The target was a DUF1330 domain-containing protein from an unclassified Mesorhizobium.

Target sequence: MPASISHRTWASSSLDICCTSTAASSWCRPAIIRERFSVKGYWLIVGTEISDQEAQAEYARLWKPIGEKYQARTNTTKQPPLLVEARDAKRMVLVEFPSLEIAKACYADPAYAQAIRFALKASNRTLVMFEGDLG

Starting minibinder sequence: SPSESERLIREYRREARELANIVREARREARARGRELPPEFQLSARLARDNLRDALRAARRGDSEAARRYMNTARILIRQLQ

A model of the two together, with the target as the first chain:
Amino acid sequence: MPASISHRTWASSSLDICCTSTAASSWCRPAIIRERFSVKGYWLIVGTEISDQEAQAEYARLWKPIGEKYQARTNTTKQPPLLVEARDAKRMVLVEFPSLEIAKACYADPAYAQAIRFALKASNRTLVMFEGDLG
Amino acid sequence: SPSESERLIREYRREARELANIVREARREARARGRELPPEFQLSARLARDNLRDALRAARRGDSEAARRYMNTARILIRQLQ
């Protein structure tokens, strides 16, 4: 993927050579930083009906500062998703992060480990992570 | 335990030094090219720093499990910066 994201200062031409922090990368570096940060990361959460409203409220309370810390944006679509072949799922939540690595870091944060106990008490859910365009 | 805490504090120092070097090098390179670091790079670096600080705090209070989790979170972010 060519680097299309353009921050005025580091938005270089698509000719920047991608480099990583390896021995091979000591001779080129700047494009990999730009490429990695142009793609958003996501949590897709599909869950059953909330059966414990108090637990869900506590999860929401604990989540708020965590989401702010990791710059999460929840339910970023204009329309709520339709659950068509949902089995026992009743809810879908999409959380967008500035990168997949930030999405992973949010989940690994011990503050989230504390919060998730309440989410799992409140309902059953599947959480998957992915990044970027699906094309 | 005190010996586990000492190990975790040494790991903290190593990772904090590595992060500082990564950020310093990136800033020097950006300045040499007349550019600013991407906002997302700066966010990941700050989050890595915050998680390392929390790992140190946890290690000092003897909470090795929390310290390891914070350390692992920081490492995820540091790898993104390399």
């Amino acid at each position: 993927m060519p680097a299309s994201i353009s921050h005025r200062t580091w938005a270089s031409s698509s000719l920047d050579i991608c480099c990583t922090s390896t021995a091979a990368s000591s001779w080129c570096r700047p494009a990999i930083i730009r490429e990695r940060f142009s793609v958003k990361g996501y949590w897709l959460i599909v869950g059953t009906e909330i059966s414990d409203q108090e637990a869900q409220a506590e999860y929401a309370r604990l989540w708020k500062p965590i989401g702010e810390k990791y710059q999460a944006r929840t339910n970023t679509t204009k329309q709520p998703p339709l659950l068509v072949e949902a089995r026992d799922a009743k809810r879908m939540v999409l959380v967008e992060f500035p990168s997949l690595e930030i999405a992973k870091a949010c989940y690994a944060d011990p503050a989230y480990a504390q919060a998730i106990r309440f989410a799992l008490k409140a309902s059953n859910r599947t959480l998957v992570m992915f990044e970027g365009d699906l094309g | 335990s005190p010996s586990e805490s000492e190990r975790l504090i040494r790991e903290y120092r190593r990772e904090a030094r590595e992060l500082a070097n990564i950020v310093r090098e990136a800033r020097r390179e950006a300045r040499a090219r007349g550019r600013e670091l991407p906002p997302e790079f700066q966010l990941s670096a700050r989050l890595a720093r915050d998680n390392l600080r929390d790992a140190l705090r946890a290690a000092r209070r003897g909470d090795s499990e929390a310290a390891r989790r914070y350390m692992n979170t920081a490492r995820i972010l540091i790898r993104q910066l390399q």

All structures and outcomes described here were computed, so each verdict reflects a prediction and not a measured affinity.

The first design, R35->E/L77->I, was predicted to hurt binding relative to its parent, the starting binder. It reversed a charge in a loop and put a beta-branched side chain into helix 3. Neither binder could be placed reliably on the target, so no contact explained the loss.

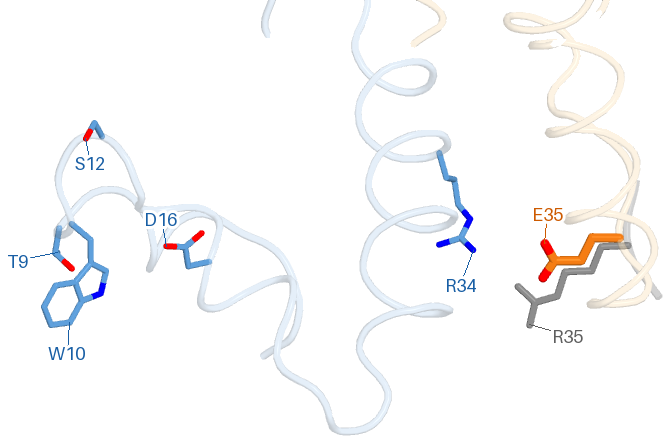
R35->E is shown with target T9, W10, S12, D16 and R34, with the old side chain in gray, the new one in orange and target residues in blue. Each close-up shows one of several predicted models, with close polar atoms joined by dashes; the text goes by what most predictions agree on, which may be fewer bonds.

When the parent was modified by N51->D/R69->L, its predicted affinity fell. Helix 2 gained an acid and helix 3 lost a base, making the binder more negative, but without a trustworthy model of the complex the cause stayed open.

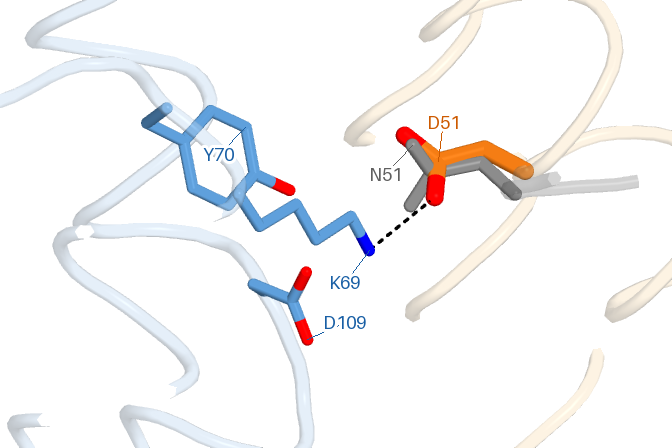
N51->D is shown with target K69, Y70 and D109.

For E25->D/L77->P, the prediction was binding about equal to the parent's, and the parent was kept. The mutations shortened an acid in helix 1 and put a proline in helix 3. Proline usually disrupts a helix, but a binder with no settled position may have had little to lose.

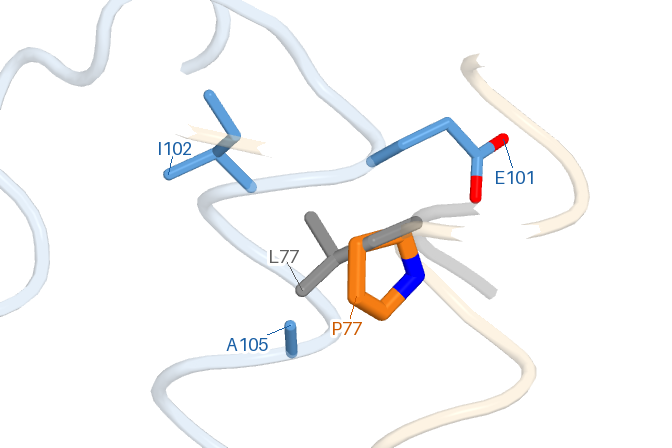
L77->P is shown with target E101, I102 and A105.

The Y70->F/Q80->E change in helix 3 was neutral for predicted binding. Unlike the parent, this design took up a well-defined position: binder F70 rested on target P110, while binder E80 lay against target F37 and E101 and hydrogen-bonded to target S99. The clearer placement brought no evident advantage, and neither mutation was carried forward.

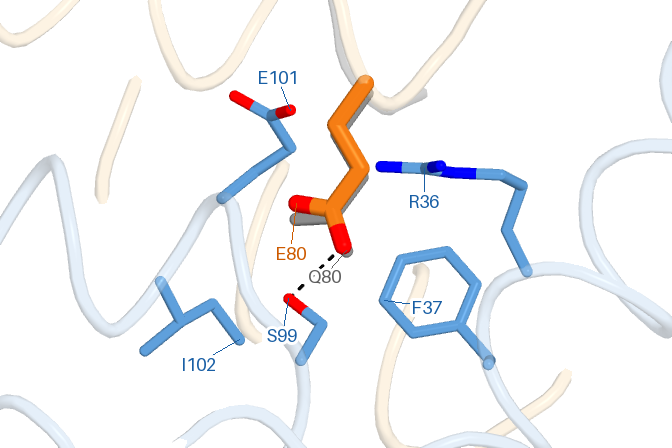
Q80->E is shown with target R36, F37, S99, E101 and I102.

With D50->I/N51->H, modelled affinity dropped. Two small polar neighbors in helix 2 became a branched hydrocarbon and an imidazole ring. The binding mode was uncertain before and after, so the drop could not be traced to either.

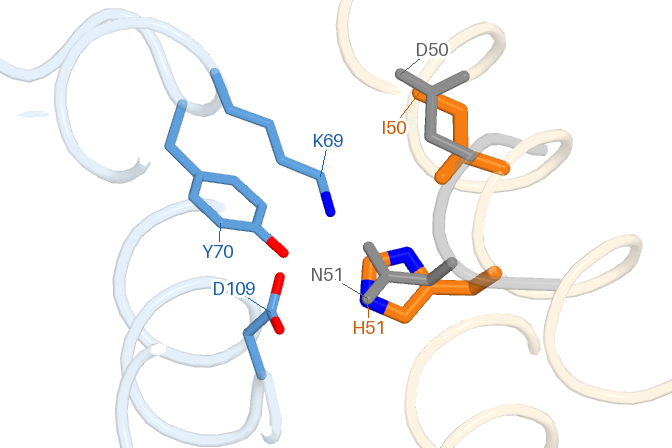
D50->I and N51->H are shown with target K69, Y70 and D109.

The call for L37->Y/R46->G was essentially no change in predicted binding. A loop leucine became aromatic, and helix 2 exchanged an arginine for flexible glycine. The binder still had no definite site, and the parent stayed.

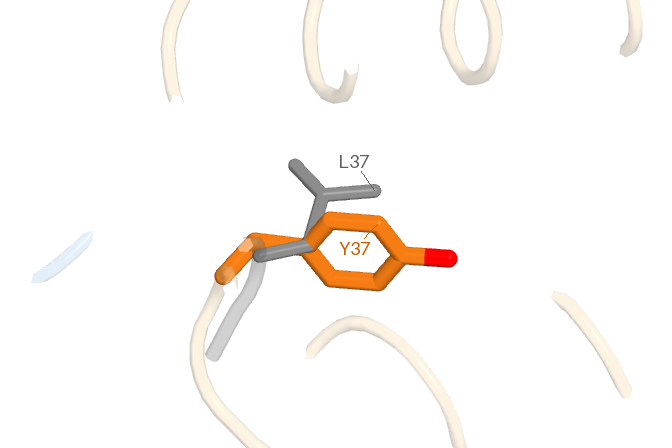
L37->Y is shown, with no target residue near enough to be drawn.

The L43->Y/Y70->R mutations hurt predicted binding. They enlarged a hydrophobic side chain in helix 2 and replaced a ring with a charge in helix 3. Phenylalanine at binder position 70 had earlier rested on target P110, a surface that arginine might suit less well, but this complex was too uncertain to confirm that.

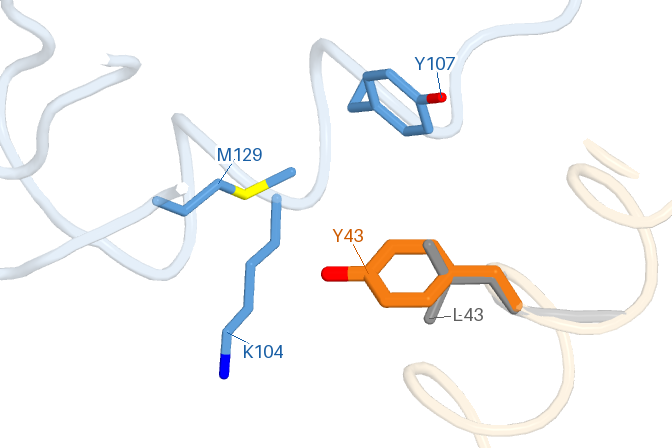
L43->Y is shown with target K104, Y107 and M129, with the old binder laid onto the new pose.

Modifying helix 2 through L43->S/L47->K lowered the computed affinity. Leucines four residues apart share a helical face, so making both polar may have erased a useful hydrophobic patch. No dependable contacts were available to check this inference.

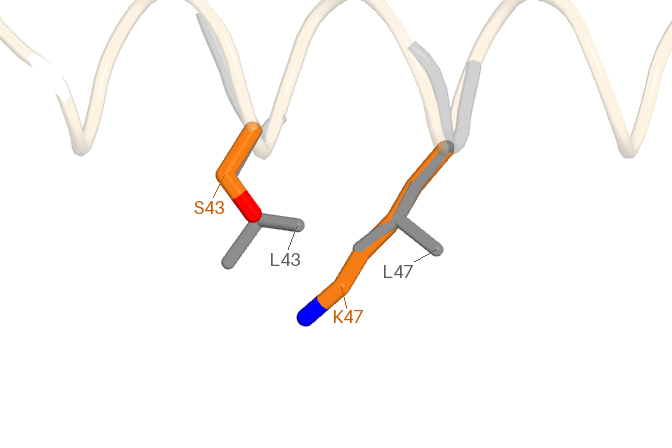
L43->S and L47->K are shown with the old binder laid onto the new pose and no target residue close enough to draw.

For E29->D/L47->Y, binding was predicted to be weaker than the parent's. An acid in helix 1 became shorter, and a leucine in helix 2 became a larger, stiffer ring. The binder's placement remained unresolved and offered no explanation.

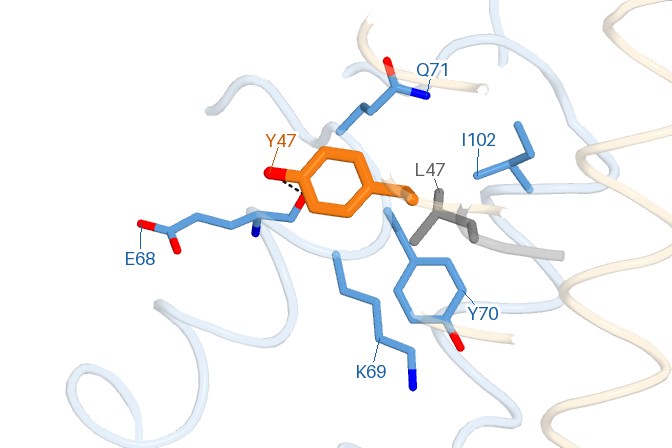
L47->Y is shown with target E68, K69, Y70, Q71 and I102.

The Y70->M/I76->Y change made little difference to predicted binding and was not kept. Both helix 3 positions retained large, mostly nonpolar side chains, although neither could be assigned a reliable partner on the target.

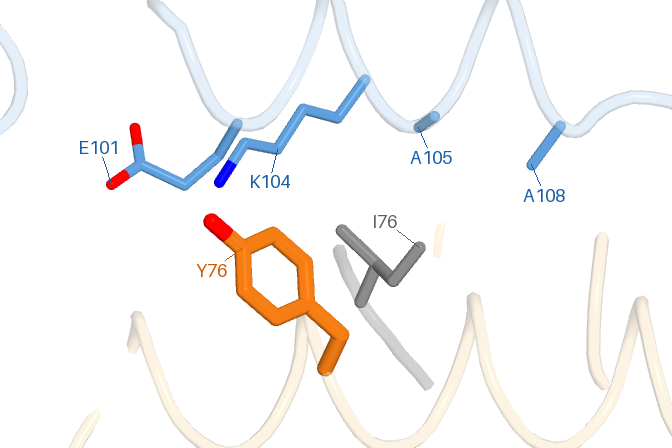
I76->Y is shown with target E101, K104, A105 and A108.

After N51->R/L77->I, in helices 2 and 3, expected affinity declined, again without a credible binding mode. Aspartate, histidine and arginine at binder position 51 had now all appeared in poorer designs. That suggested a preference for asparagine, though each had come with a second mutation.

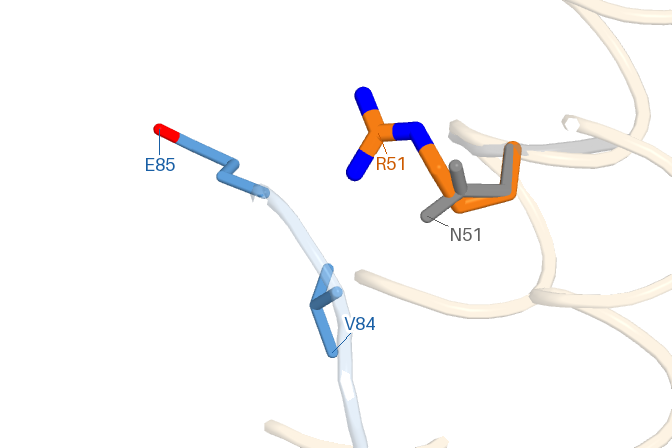
N51->R is shown with target V84 and E85, with the old binder laid onto the new pose.

For R35->E/E40->R, predicted binding improved, and this design became the parent. The binder now sat in a defined position. Its R40, in helix 2, hydrogen-bonded to the backbone of target F37 and P98 and lay along target F37, S38, K40 and P98, despite the positive charge of that lysine. Binder E35, in the loop, made no lasting contact.

Arginine can donate hydrogen bonds to backbone carbonyls, which a charged glutamate cannot. That made position 40 a plausible source of the gain, although its mutation was never tested alone.

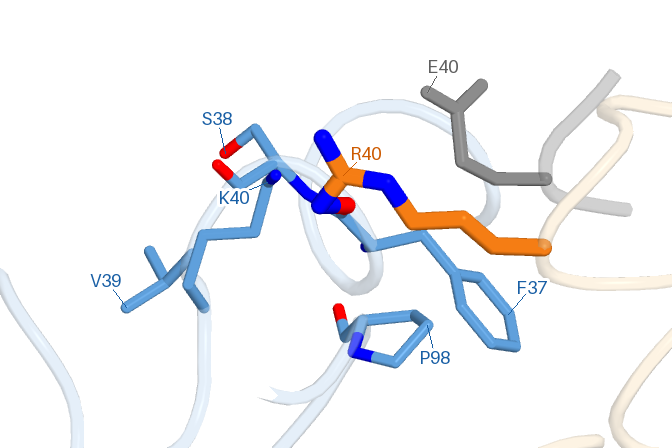
E40->R is shown with target F37, S38, V39, K40 and P98.

The E15->I/S44->R change was predicted to be neutral and was not retained. Position 15, in helix 1, had no steady target partner in either form. In helix 2, the small S44 had fitted against target F37, whereas arginine only grazed target S99 and I102. The binder shifted, bringing its P38 onto target W27, while its R33 left target P30 and its R40 lost both the packing and the backbone hydrogen bond with target F37. The gains and losses may have roughly cancelled.

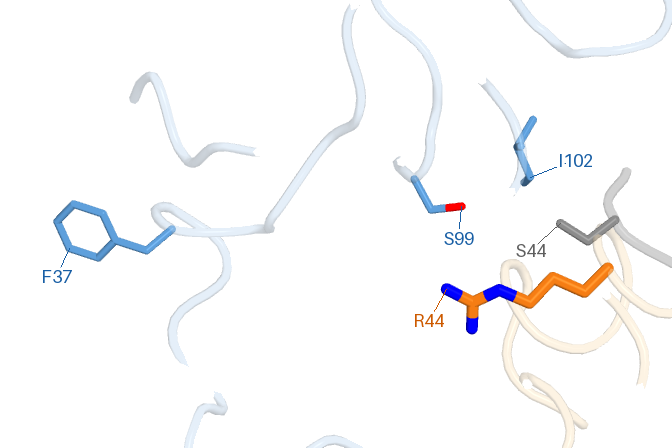
S44->R is shown with target F37, S99 and I102.

When the binder was modified by Q80->D/Q82->S, its predicted affinity rose sharply, and both mutations were carried forward. In helix 3, Q80 had lain against target F37 and E101 and hydrogen-bonded to target S99 and E101. The shorter D80 kept the bond to S99 and still touched E101, now placing two acids close together. At the binder's tail, Q82 had brushed target R36, while S82 had no persistent partner.

These local changes hardly explained so large a gain, but the whole binder also moved. Its T73 gained a hydrogen bond to the backbone of target A108, its I76 met target A105, and its R40 reached target S99 while moving away from the like charge of target K40. Binder L47 and L81 lost their respective contacts with target I102 and F37. The benefit probably came from this new seating, which could not be credited to either mutation alone.

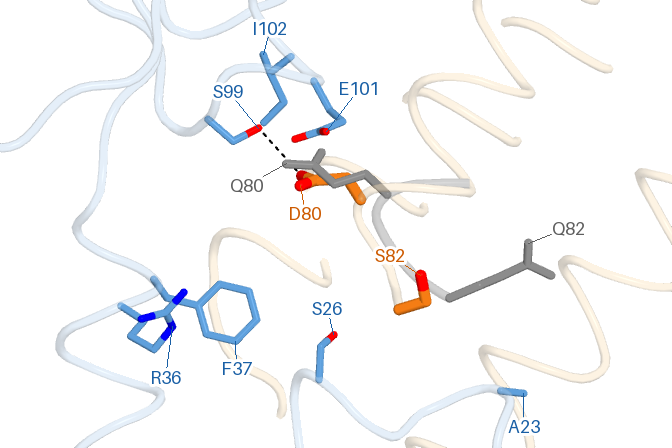
Q80->D and Q82->S are shown with target A23, S26, R36, F37, S99, E101 and I102.

The call for R40->K/S82->Q was weaker predicted binding than the parent's. Binder R40 had spread across target F37, P98 and S99. Lysine kept only the P98 packing, though it hydrogen-bonded to the backbone of target V39, and binder L43 also reached P98. Position 82 had no stable contact before or after. Since the charge was conserved, the result suggested that arginine's broad, flat guanidinium group mattered, although the restored glutamine could have contributed to the loss.

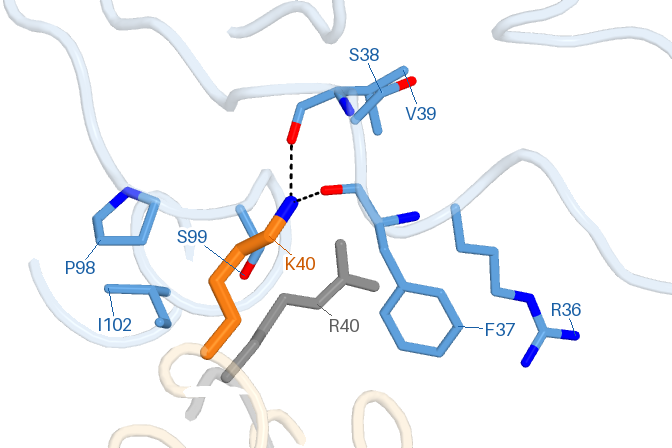
R40->K is shown with target R36, F37, S38, V39, P98, S99 and I102.

The A66->L/M71->A change in helix 3 helped predicted binding greatly, and this design became the parent. Binder A66 had made no steady contact, whereas the longer leucine reached target P110. Binder position 71 engaged the target neither as methionine nor as alanine. A proline ring offers a nonpolar surface that leucine can cover, which was a likely reason for the gain, although an indirect effect of removing the methionine could not be excluded.

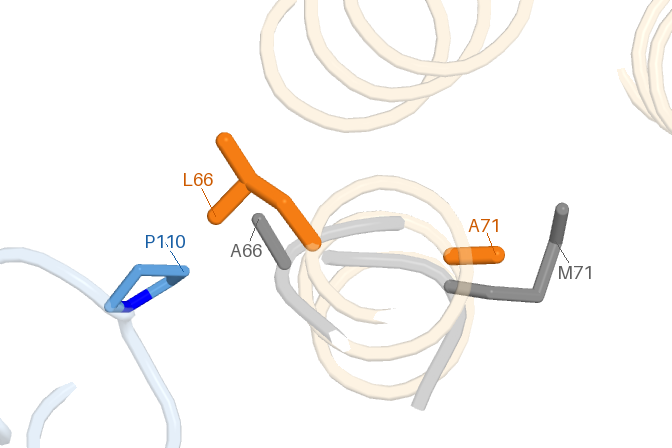
A66->L and M71->A are shown with target P110.

With T73->Y/R79->N, both in helix 3, computed affinity fell steeply. Binder T73 had sat against target A105 and hydrogen-bonded to the backbone of target A108, while binder R79 had only skimmed target R36 and E101. After the mutations, the binder could no longer be placed with confidence. A tyrosine ring probably could not fit where threonine had approached the target backbone so closely, though the two mutations were not separated.

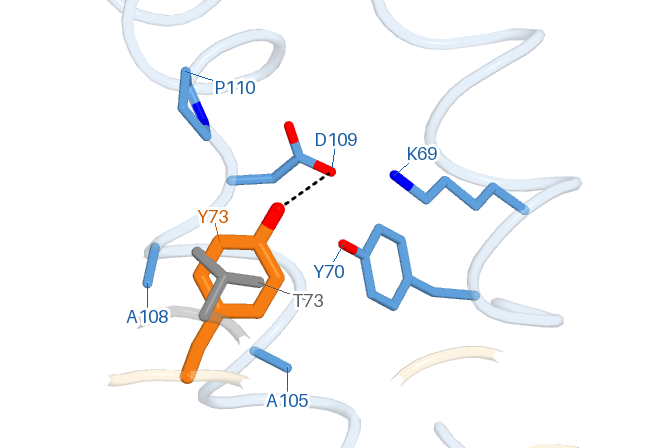
T73->Y is shown with target K69, Y70, A105, A108, D109 and P110.

For L47->Y/I76->R, the prediction was much weaker binding than the parent's. In helix 2, Y47 kept the leucine's contacts with target K69 and Y70, and added target I102 and a hydrogen bond to the K69 backbone. In helix 3, however, I76 had nestled among target E101, K104 and A105, and arginine merely grazed E101. The binder shifted, bringing its L77 onto target E101 and its R33 away from the like charge of target R29, but pulling its L43 off target I102 and its L66 off target P110. The lost nonpolar packing seemed to outweigh the new contacts.

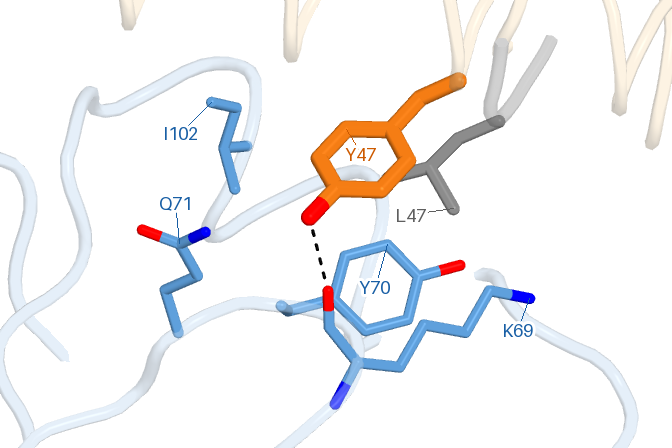
L47->Y is shown with target K69, Y70, Q71 and I102.

The P38->M/I76->H change badly hurt predicted binding. In the binder's loop, methionine lay against target F37 as proline had. Histidine, however, gave up the isoleucine's fit among target E101, K104 and A105 for a faint touch on E101. As the binder moved, its T73 lost the hydrogen bond to target A108. Its R40 gained one to the backbone of target P98, its L47 met target I102, and its R33 drew away from target R29, apparently without making up the difference. Poor packing at position 76 was the likelier cause, as it was shared with the previous design.

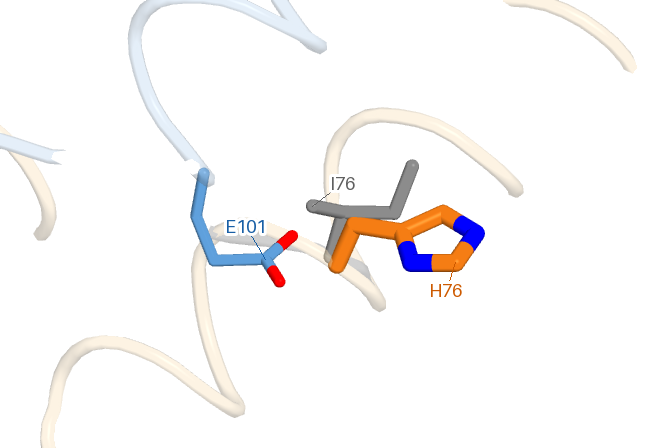
I76->H is shown with target E101, with the old binder laid onto the new pose.

The best design overall carried R35->E/E40->R/A66->L/M71->A/Q80->D/Q82->S. It had a confidently modelled interface and was predicted to bind far better than the starting binder.

Final sequence: SPSESERLIREYRREARELANIVREARREARARGEELPPRFQLSARLARDNLRDALRAARRGDSELARRYANTARILIRDLS

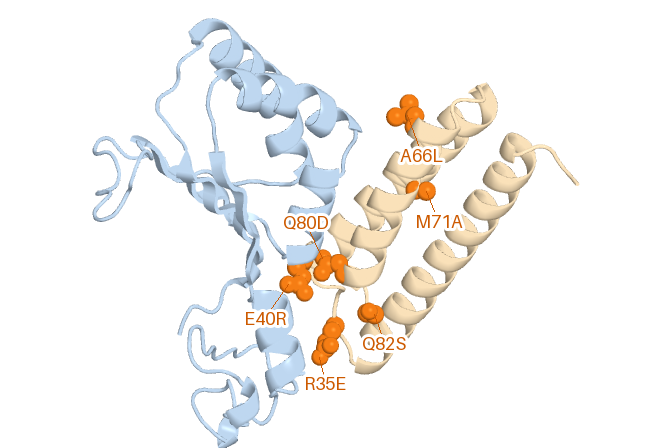
The whole final complex is shown with the target in pale blue, the binder in pale orange and the side chains that differ from the start as orange spheres.

Taken together, the predictions favored a binder whose helix 3 fitted closely along the target from S99 to P110. Binder L66 and Y70 covered target P110 with large nonpolar surfaces, and the small, polar T73 bonded to the backbone of target A108. Aliphatic side chains filled the adjoining space, with binder I76 against target E101, K104 and A105, and binder L77 against target I102 and A105. A short hydrogen-bond acceptor, binder D80, met target S99, and the backbone of binder S82 bonded to target R36.

On helix 2, the predictions favored arginine at position 40, which in the final model bonded to the backbone of target R36 and V39 and lay across target F37, P98 and S99. Binder P38 and F41 also gathered around F37, while binder L43 covered target Q71 and I102, and binder L47 covered target K69 and Y70. Like charges were tolerated, with binder R33, R40 and D80 near target R29, R36 and E101 respectively, so shape and hydrogen bonding appeared to count for more than charge matching.

Because mutations came in pairs, the cautions about single positions remained inferences. The predictions argued against lysine at binder position 40, replacing the leucines at 43 and 47 or the asparagine at 51, and placing arginine at 70 or isoleucine at 77. Once the binder was well seated, the largest predicted losses accompanied a bulky ring at 73, or arginine or histidine in place of the isoleucine at 76.